The target was the endoribonuclease YoeB from Veillonellaceae, with this sequence: MYKIEYTREFQKDYMKLKQYPSMVRKLKKLINGLYENPFYHAEKLEPKWKNRYSLRINIQHRLVYNVNIDEQKIKLLSCWTHYE

The starting binder was this nanobody: EVQLVESGGGVVQPGGSLRLSCAASGFTLSDSRTYWYRQAAGIERELIASISVSGSTNYVKSVKGRFTISRDNSENTMYLQMNSLRAEDTGLYYCAKREVELGLLVTFNVIPYLYWGQGTLVTVSS

Structure prediction before any mutation:
């Protein structure tokens, strides 16, 4: 089973997201799914050698994470999409 | 709020059958893997069966072939059909799901935990 960690950037994003209960629910559902299969319905991001993936939270925001298969680790990178 | 409520336990003779129910509210059962656990007196809770998002089932050796997990998505309810019951099947039966904690995490780890129902008692005795 994968171990899931998060970055300080993810933590900062979550502090913004946490004030929206529906997005918190979706985010928790997505994170729970990562324990089952971190690749299911995920978009693999460029450059592909970084092994980063995204899942849509809503129209505006995505959960972005890295998967290390060898170590069985997932690192949550962001959950608040920035346009600049 | 998330709730899991087990029912259907009772007293049954060896070789008998029972069907347990796990009614869920506050979440959709088919959105995550869900589990049946049991606990005999003086022993740690043990996993006995699980059902995935896609409906794939897993069983421990001691119940495989005798117990069947299923799910009715229209009722948001999971079931455990228990056949050929034995005295060793006596115990408190729980349904469970994984939850995650996302508050202020000083370790920068996502901490998973199991959220449990109250349990329903199954007694197999002659």
């Amino acid at each position: 089973m994968y171990k899931i960690e998060y970055t300080r950037e993810f933590q900062k994003d979550y502090m913004k997201l946490k004030q929206y209960p529906s997005m918190v629910r979706k985010l928790k559902k997505l994170i729970n799914g990562l324990y089952e299969n971190p690749f299911y319905h995920a978009e693999k991001l460029e450059p592909k050698w970084k092994n980063r993936y995204s899942l849509r939270i809503n129209i505006q925001h995505r959960l972005v994470y890295n998967v290390n298969i060898d170590e069985q680790k997932i690192k949550l990178l962001s959950c608040w999409t920035h346009y600049e | 709020e998330v709730q899991l409520v087990e029912s259907g336990g009772g007293v049954v003779q060896p070789g008998g059958s029972l069907r347990l129910s796990c009614a869920a509210s506050g979440f959709t059962l088919s959105d995550s893997r869900t589990y049946w656990y049991r606990q005999a007196a003086g022993i740690e809770r043990e996993l006995i069966a699980s059902i995935s998002v896609s409906g794939s089932t897993n069983y421990v050796k001691s119940v495989k072939g005798r117990f069947t997990i299923s799910r009715d998505n229209s009722e948001n309810t999971m079931y455990l059909q228990m056949n050929s019951l034995r005295a060793e099947d006596t115990g408190l039966y729980y349904c469970a799901k994984r939850e995650v904690e996302l508050g202020l995490l000083v370790t920068f780890n996502v901490i998973p935990y199991l959220y449990w129902g109250q349990g329903t008692l199954v007694t197999v005795s002659s």

Every structure and binding outcome here was computed, and nothing was measured.

The first trial made F108L, at a CDR3 residue that lay against the target's Tyr6, Thr7 and Arg8 and paired backbones with Tyr6. Predicted affinity was far lower. The binder could no longer be placed reliably, which suggests that this stretch needs a broad, flat ring.

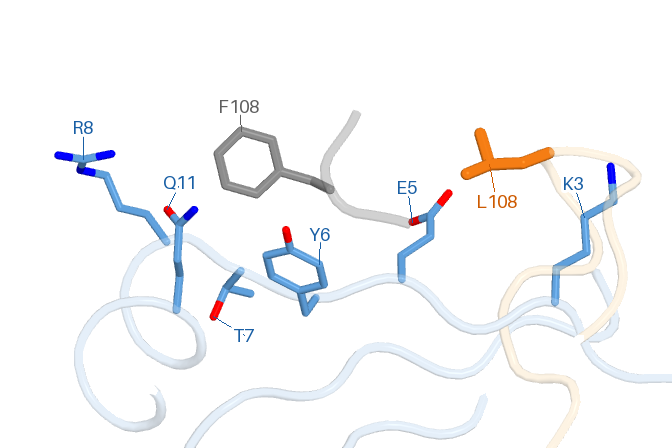
F108L is overlaid on the earlier pose near target Tyr6, Thr7 and Arg8, with the old side chain gray, the new one orange and the target's residues blue. Here and below, any dashes link polar atoms that lie close in one sampled model; the discussion ignores those that don't recur across predictions.

The second trial paired F108L with V100T, changing a valine that touched target Lys28 and Ile31. The modelled interaction got much weaker. No dependable complex emerged, so threonine did not rescue the leucine, and its own effect stayed hidden.

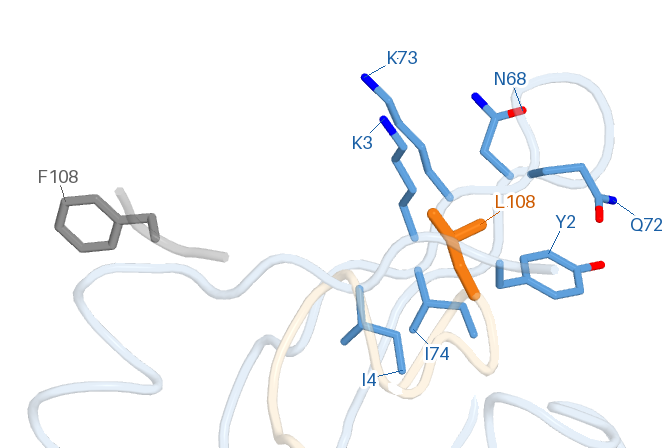
F108L is overlaid on the earlier pose, with target Tyr2, Lys3 and Ile4.

Next came D31N, E99R and V110L. The binder's Asp31 formed a salt bridge with target Lys29, its Glu99 had no lasting contact, and its Val110 touched target Ile4 and Tyr6, pairing backbones with Ile4. The set was predicted to impair binding severely. The binder's position became uncertain, perhaps through lost charge pairing or a disturbed strand.

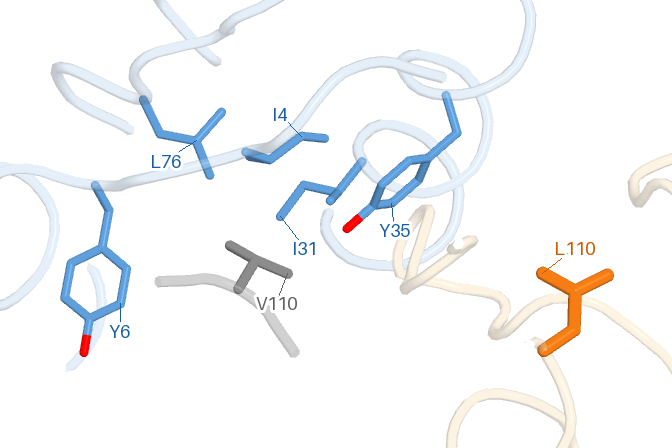
V110L is overlaid on the earlier pose near target Ile4 and Tyr6.

Trial four combined E99R with L102R and F108W, enlarging the ring beside target Tyr6 and replacing a leucine that met target Tyr14, Leu27 and Ile31. The modelled interface deteriorated sharply, leaving no trustworthy arrangement. Burying a charge in that hydrophobic patch is one plausible cause.

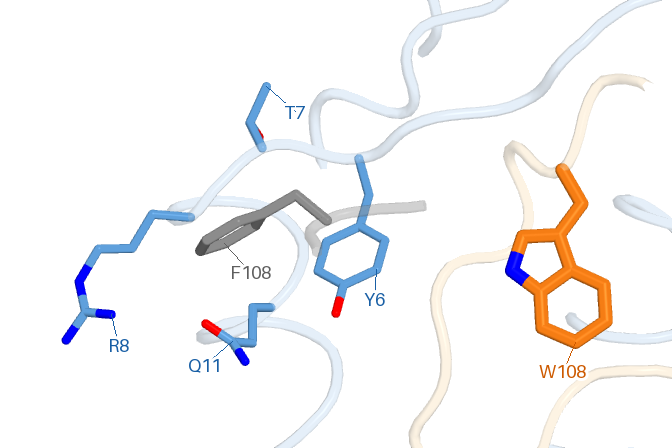
F108W is overlaid on the earlier pose near target Tyr6 and Arg8.

Trial five made D31L, R98S and V100L. Alongside the residues facing target Lys29 and Ile31, it changed the binder's Arg98, which hydrogen-bonded to target Asn32, leaned on Tyr35 and paired with Glu36. Predicted affinity was much lower, with no clear docking. Serine probably lacked the reach, though any of these mutations could have contributed.

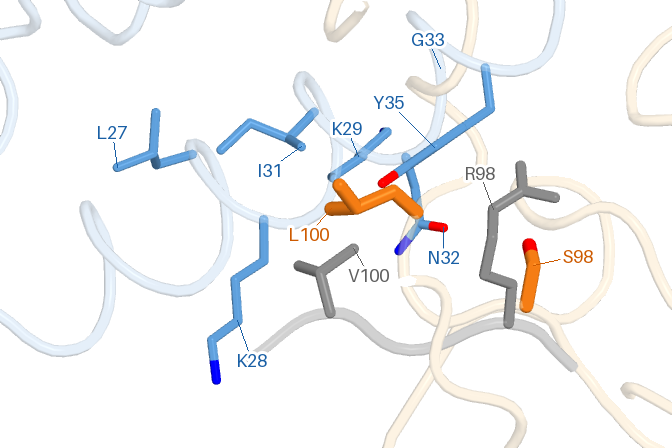
R98S and V100L are overlaid on the earlier pose near target Ile31, Asn32 and Tyr35.

In trial six, D31W, L102W and F108H replaced the residues facing target Lys29, Tyr14 and Tyr6, respectively. The modelled interaction became far weaker. Without a reliable structure, crowding by the tryptophans is only a guess.

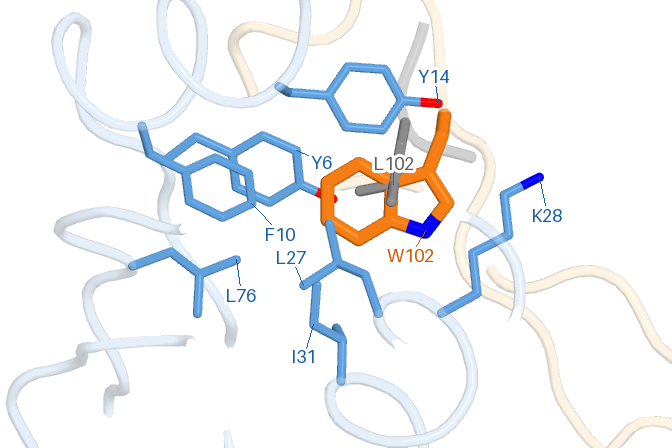
L102W is shown among target Tyr6, Phe10, Tyr14 and Ile31.

Trial seven brought L102F and N109R. The leucine sat against target Tyr14, Leu27 and Ile31, while the asparagine only brushed target Ile4, Glu5 and Tyr6. The pair was predicted to improve binding and became the running best. The new phenylalanine gave up target Leu27 but added Tyr6 and Phe10, while the arginine stayed peripheral. A ring settling among rings seems the likelier explanation, although neither mutation was tested alone.

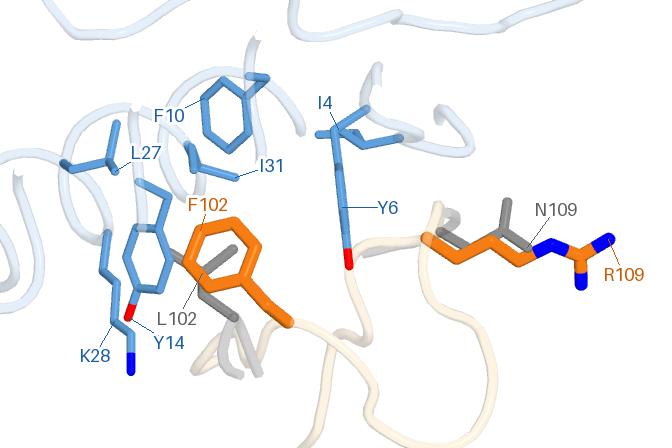
L102F and N109R are shown with target Ile4, Tyr6, Phe10 and Tyr14.

On that design, D31E and V100H lengthened the partner of target Lys29 and replaced the valine against target Lys28 and Ile31. Predicted affinity was far lower, and the binder found no convincing position. A polar ring may fit badly where a small hydrocarbon sat.

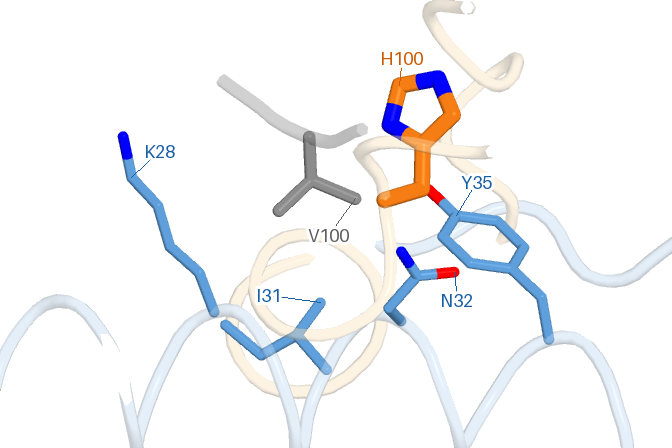
V100H is overlaid on the earlier pose near target Lys28 and Ile31.

Trial nine made V53L in CDR2, where valine had no persistent contact. The modelled interface improved, and the mutation joined the running best. Leucine reached target Glu36, while the binder's Ser32 took over from its Arg98 in packing against target Asn32. The extra length apparently closed a gap.

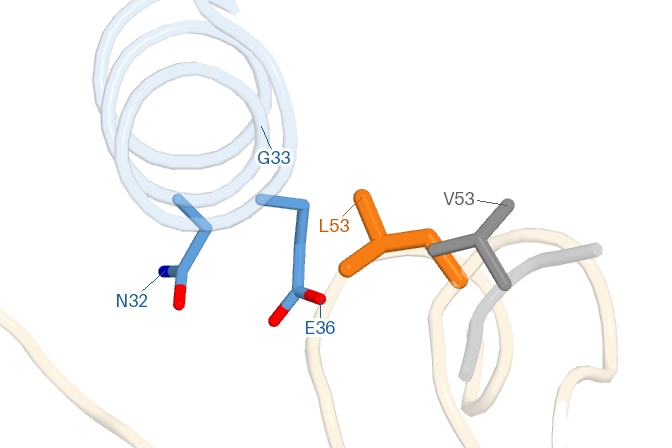
V53L is shown beside target Asn32, Gly33 and Glu36.

Then P112T replaced a CDR3 proline resting on target Tyr35. The modelled interaction got much weaker. Threonine still touched that tyrosine, but the binder's Arg98 rearranged its hydrogen bonds to target Asn32. Proline's rigidity may therefore have been holding the loop in shape.

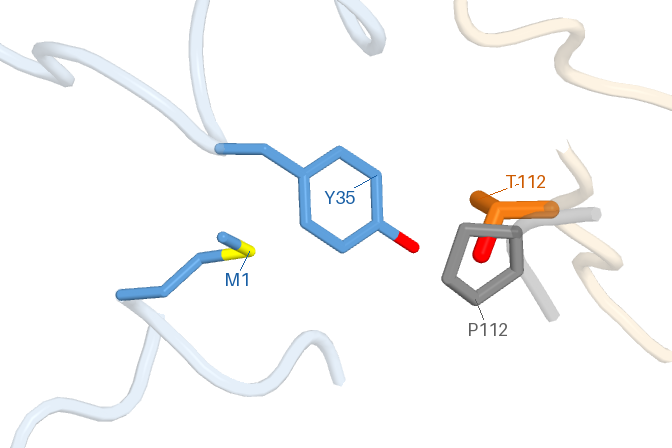
P112T is shown with target Met1 and Tyr35.

Trial eleven, S32Q, lengthened a CDR1 serine lying against target Asn32. Predicted affinity was lower. Glutamine only grazed that residue, and the binder's Arg98 lost its hydrogen bonds there and its salt bridge to target Glu36. The longer chain probably displaced its neighbour.

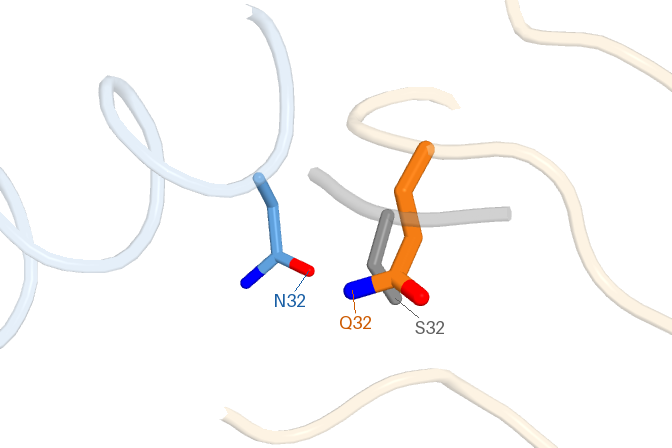
S32Q is shown beside target Asn32.

Trial twelve combined L105S, at a leucine skimming target Gln11, with P112T, at the proline on target Tyr35. The modelled interface deteriorated badly. Serine made no stable contact, the binder shifted, and its Arg98 lost target Glu36, although its Glu101 gained a salt bridge to target Lys28. Losing the proline could have been enough.

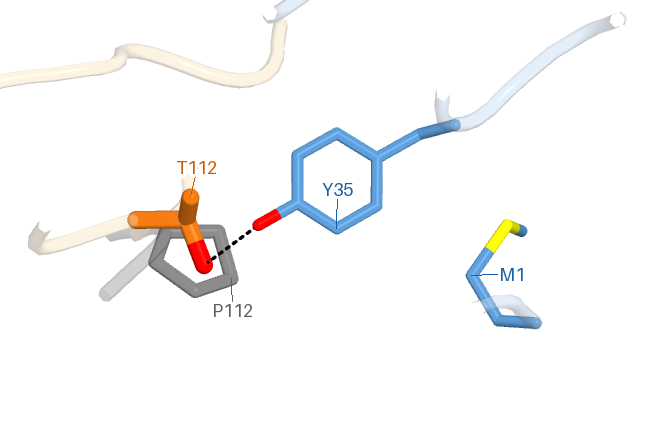
P112T is shown in this variant with target Met1 and Tyr35.

With R98V, the next trial removed the arginine that engaged target Asn32, Tyr35 and Glu36. This was predicted to impair binding greatly. Valine scarcely reached Asn32, and the binder's Val100 came off target Ile31. New polar contacts elsewhere did not compensate, which suggests that a short side chain left this surface uncovered.

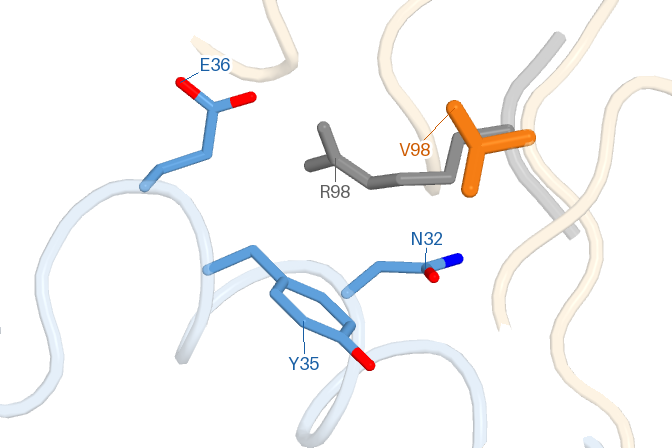
R98V is shown with target Asn32, Tyr35 and Glu36.

Trial fourteen made V110M, where valine lay against target Ile4 and bonded to its backbone. Predicted affinity was much lower. Yet methionine kept that bond and added target Tyr6, Ile31 and Leu76, so the contacts do not explain the result. Valine's preference for strand geometry may matter more than reach.

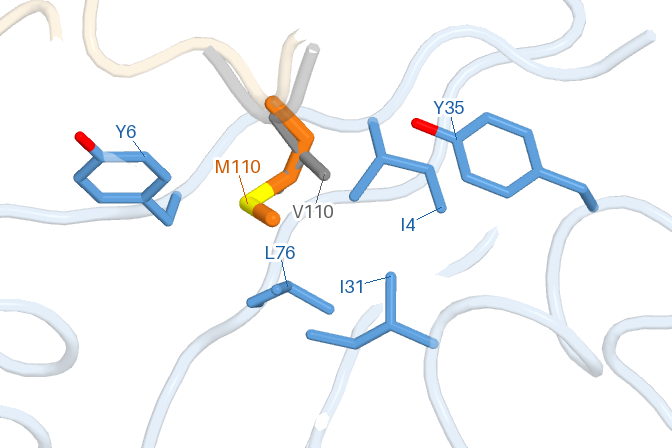
V110M is shown among target Ile4, Tyr6, Ile31 and Leu76.

Trial fifteen took L53V and R109E together, changing the leucine on target Glu36 and the arginine hovering near target Glu5. The modelled interaction got weaker. Valine lost the contact, while glutamate formed a salt bridge with target Lys3 but sat near the like charge of Glu5. Undoing the earlier gain may suffice to explain this, with repulsion possibly adding to it.

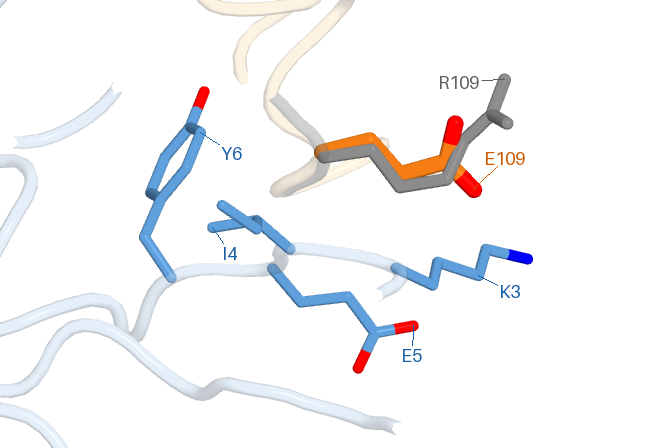
R109E is shown near target Lys3 and Glu5.

Trial sixteen made T28I, R98F and L104S. Neither the threonine nor the leucine had a regular contact by then, whereas the arginine held target Asn32, Tyr35 and Glu36. Predicted affinity was higher, and all three mutations entered the running best. Phenylalanine lay against target Asn32 and Tyr35, while the isoleucine just brushed target Arg25 and the serine target Tyr6. The binder's Asp31, Glu99 and Val100 gained contacts with target Asn32, Lys28 and Tyr35, respectively. No mutation was isolated, but the contrast with valine suggests that covering Tyr35 matters more at position 98 than charge does.

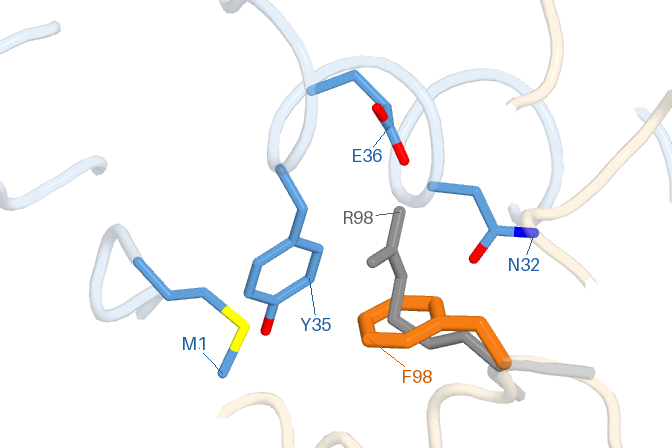
R98F is shown with target Asn32, Tyr35 and Glu36.

From there came S32Y, V100I and P112M. The serine grazed target Asn32, the valine met target Lys28, Ile31 and Tyr35, and the proline met target Met1 and Tyr35. The modelled interface deteriorated greatly. The new tyrosine reached target Lys29 and Asn32, but isoleucine lost Tyr35, methionine lost Met1, and the binder's Leu53 came away. Added bulk and a looser loop may both have contributed.

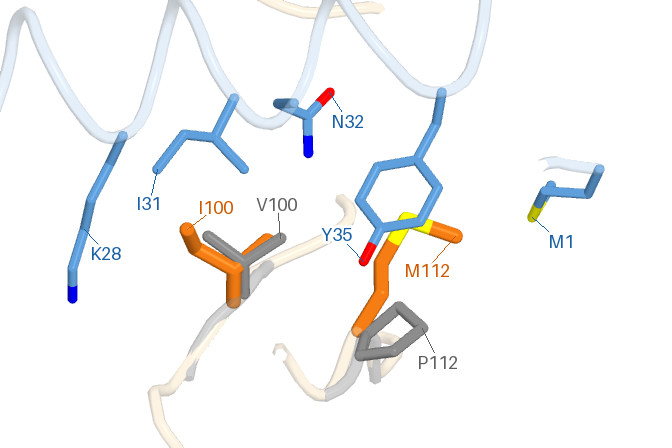
V100I and P112M are shown with target Met1, Lys28, Ile31 and Tyr35.

Trial eighteen, F98Q and F102I, replaced the ring on target Asn32 and Tyr35 and the ring among target Tyr6, Phe10, Tyr14 and Ile31. The pair was predicted to impair binding. Glutamine hydrogen-bonded to Asn32 but left Tyr35, and isoleucine kept only Tyr14 and Ile31. Reduced aromatic packing at either site is the likely cost.

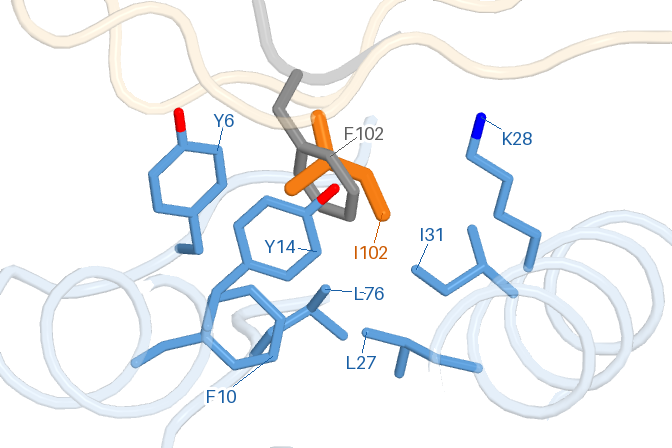
F102I is shown among target Tyr6, Phe10, Tyr14 and Ile31.

Trial nineteen made D31Y, S32L and R109Q. The aspartate paired with target Lys29 and bonded through its backbone to target Asn32, while the other two made only glancing contacts. The modelled interaction got far weaker, and no credible complex remained. Losing the salt bridge or crowding CDR1 could account for it.

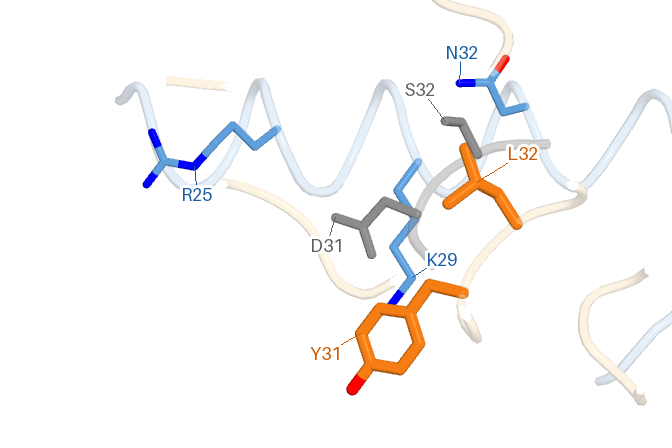
D31Y and S32L are shown near target Arg25, Lys29 and Asn32.

The overall best was therefore the design from trial sixteen, carrying T28I, V53L, R98F, L102F, L104S and N109R. Its predicted affinity was far higher than at the start, and its interface was modelled with confidence.

Here is its sequence: EVQLVESGGGVVQPGGSLRLSCAASGFILSDSRTYWYRQAAGIERELIASISLSGSTNYVKSVKGRFTISRDNSENTMYLQMNSLRAEDTGLYYCAKFEVEFGSLVTFRVIPYLYWGQGTLVTVSS

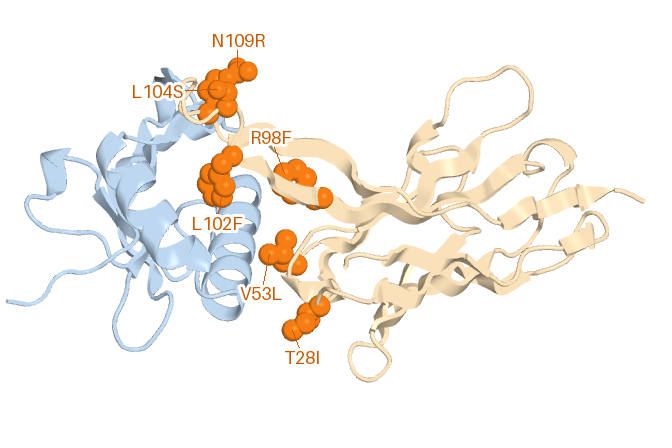
The final complex shows the target in pale blue and the binder in pale orange, with side chains changed from the start as orange spheres.

So what did this target want from a binder? The predictions favored phenylalanine at binder position 102, among target Tyr6, Phe10, Tyr14 and Ile31, and at 98, over target Asn32 and Tyr35, though both arrived with other mutations. They favored keeping the binder's Phe108 and Val110 paired with the target's strand at Tyr6 and Ile4, with a compact valine at 100 and a rigid proline at 112 against target Tyr35. Leucine at 53 supplied the reach to target Glu36. Around these, the binder's Asp31, Arg33 and Glu99 met opposite charges on target Lys29, Glu36 and Lys28, although their separate worth was never tested.

The predictions argued against leucine at 108, a short side chain at 98, threonine at 112, and longer chains at 32 or 110, even where the longer chain touched more of the target.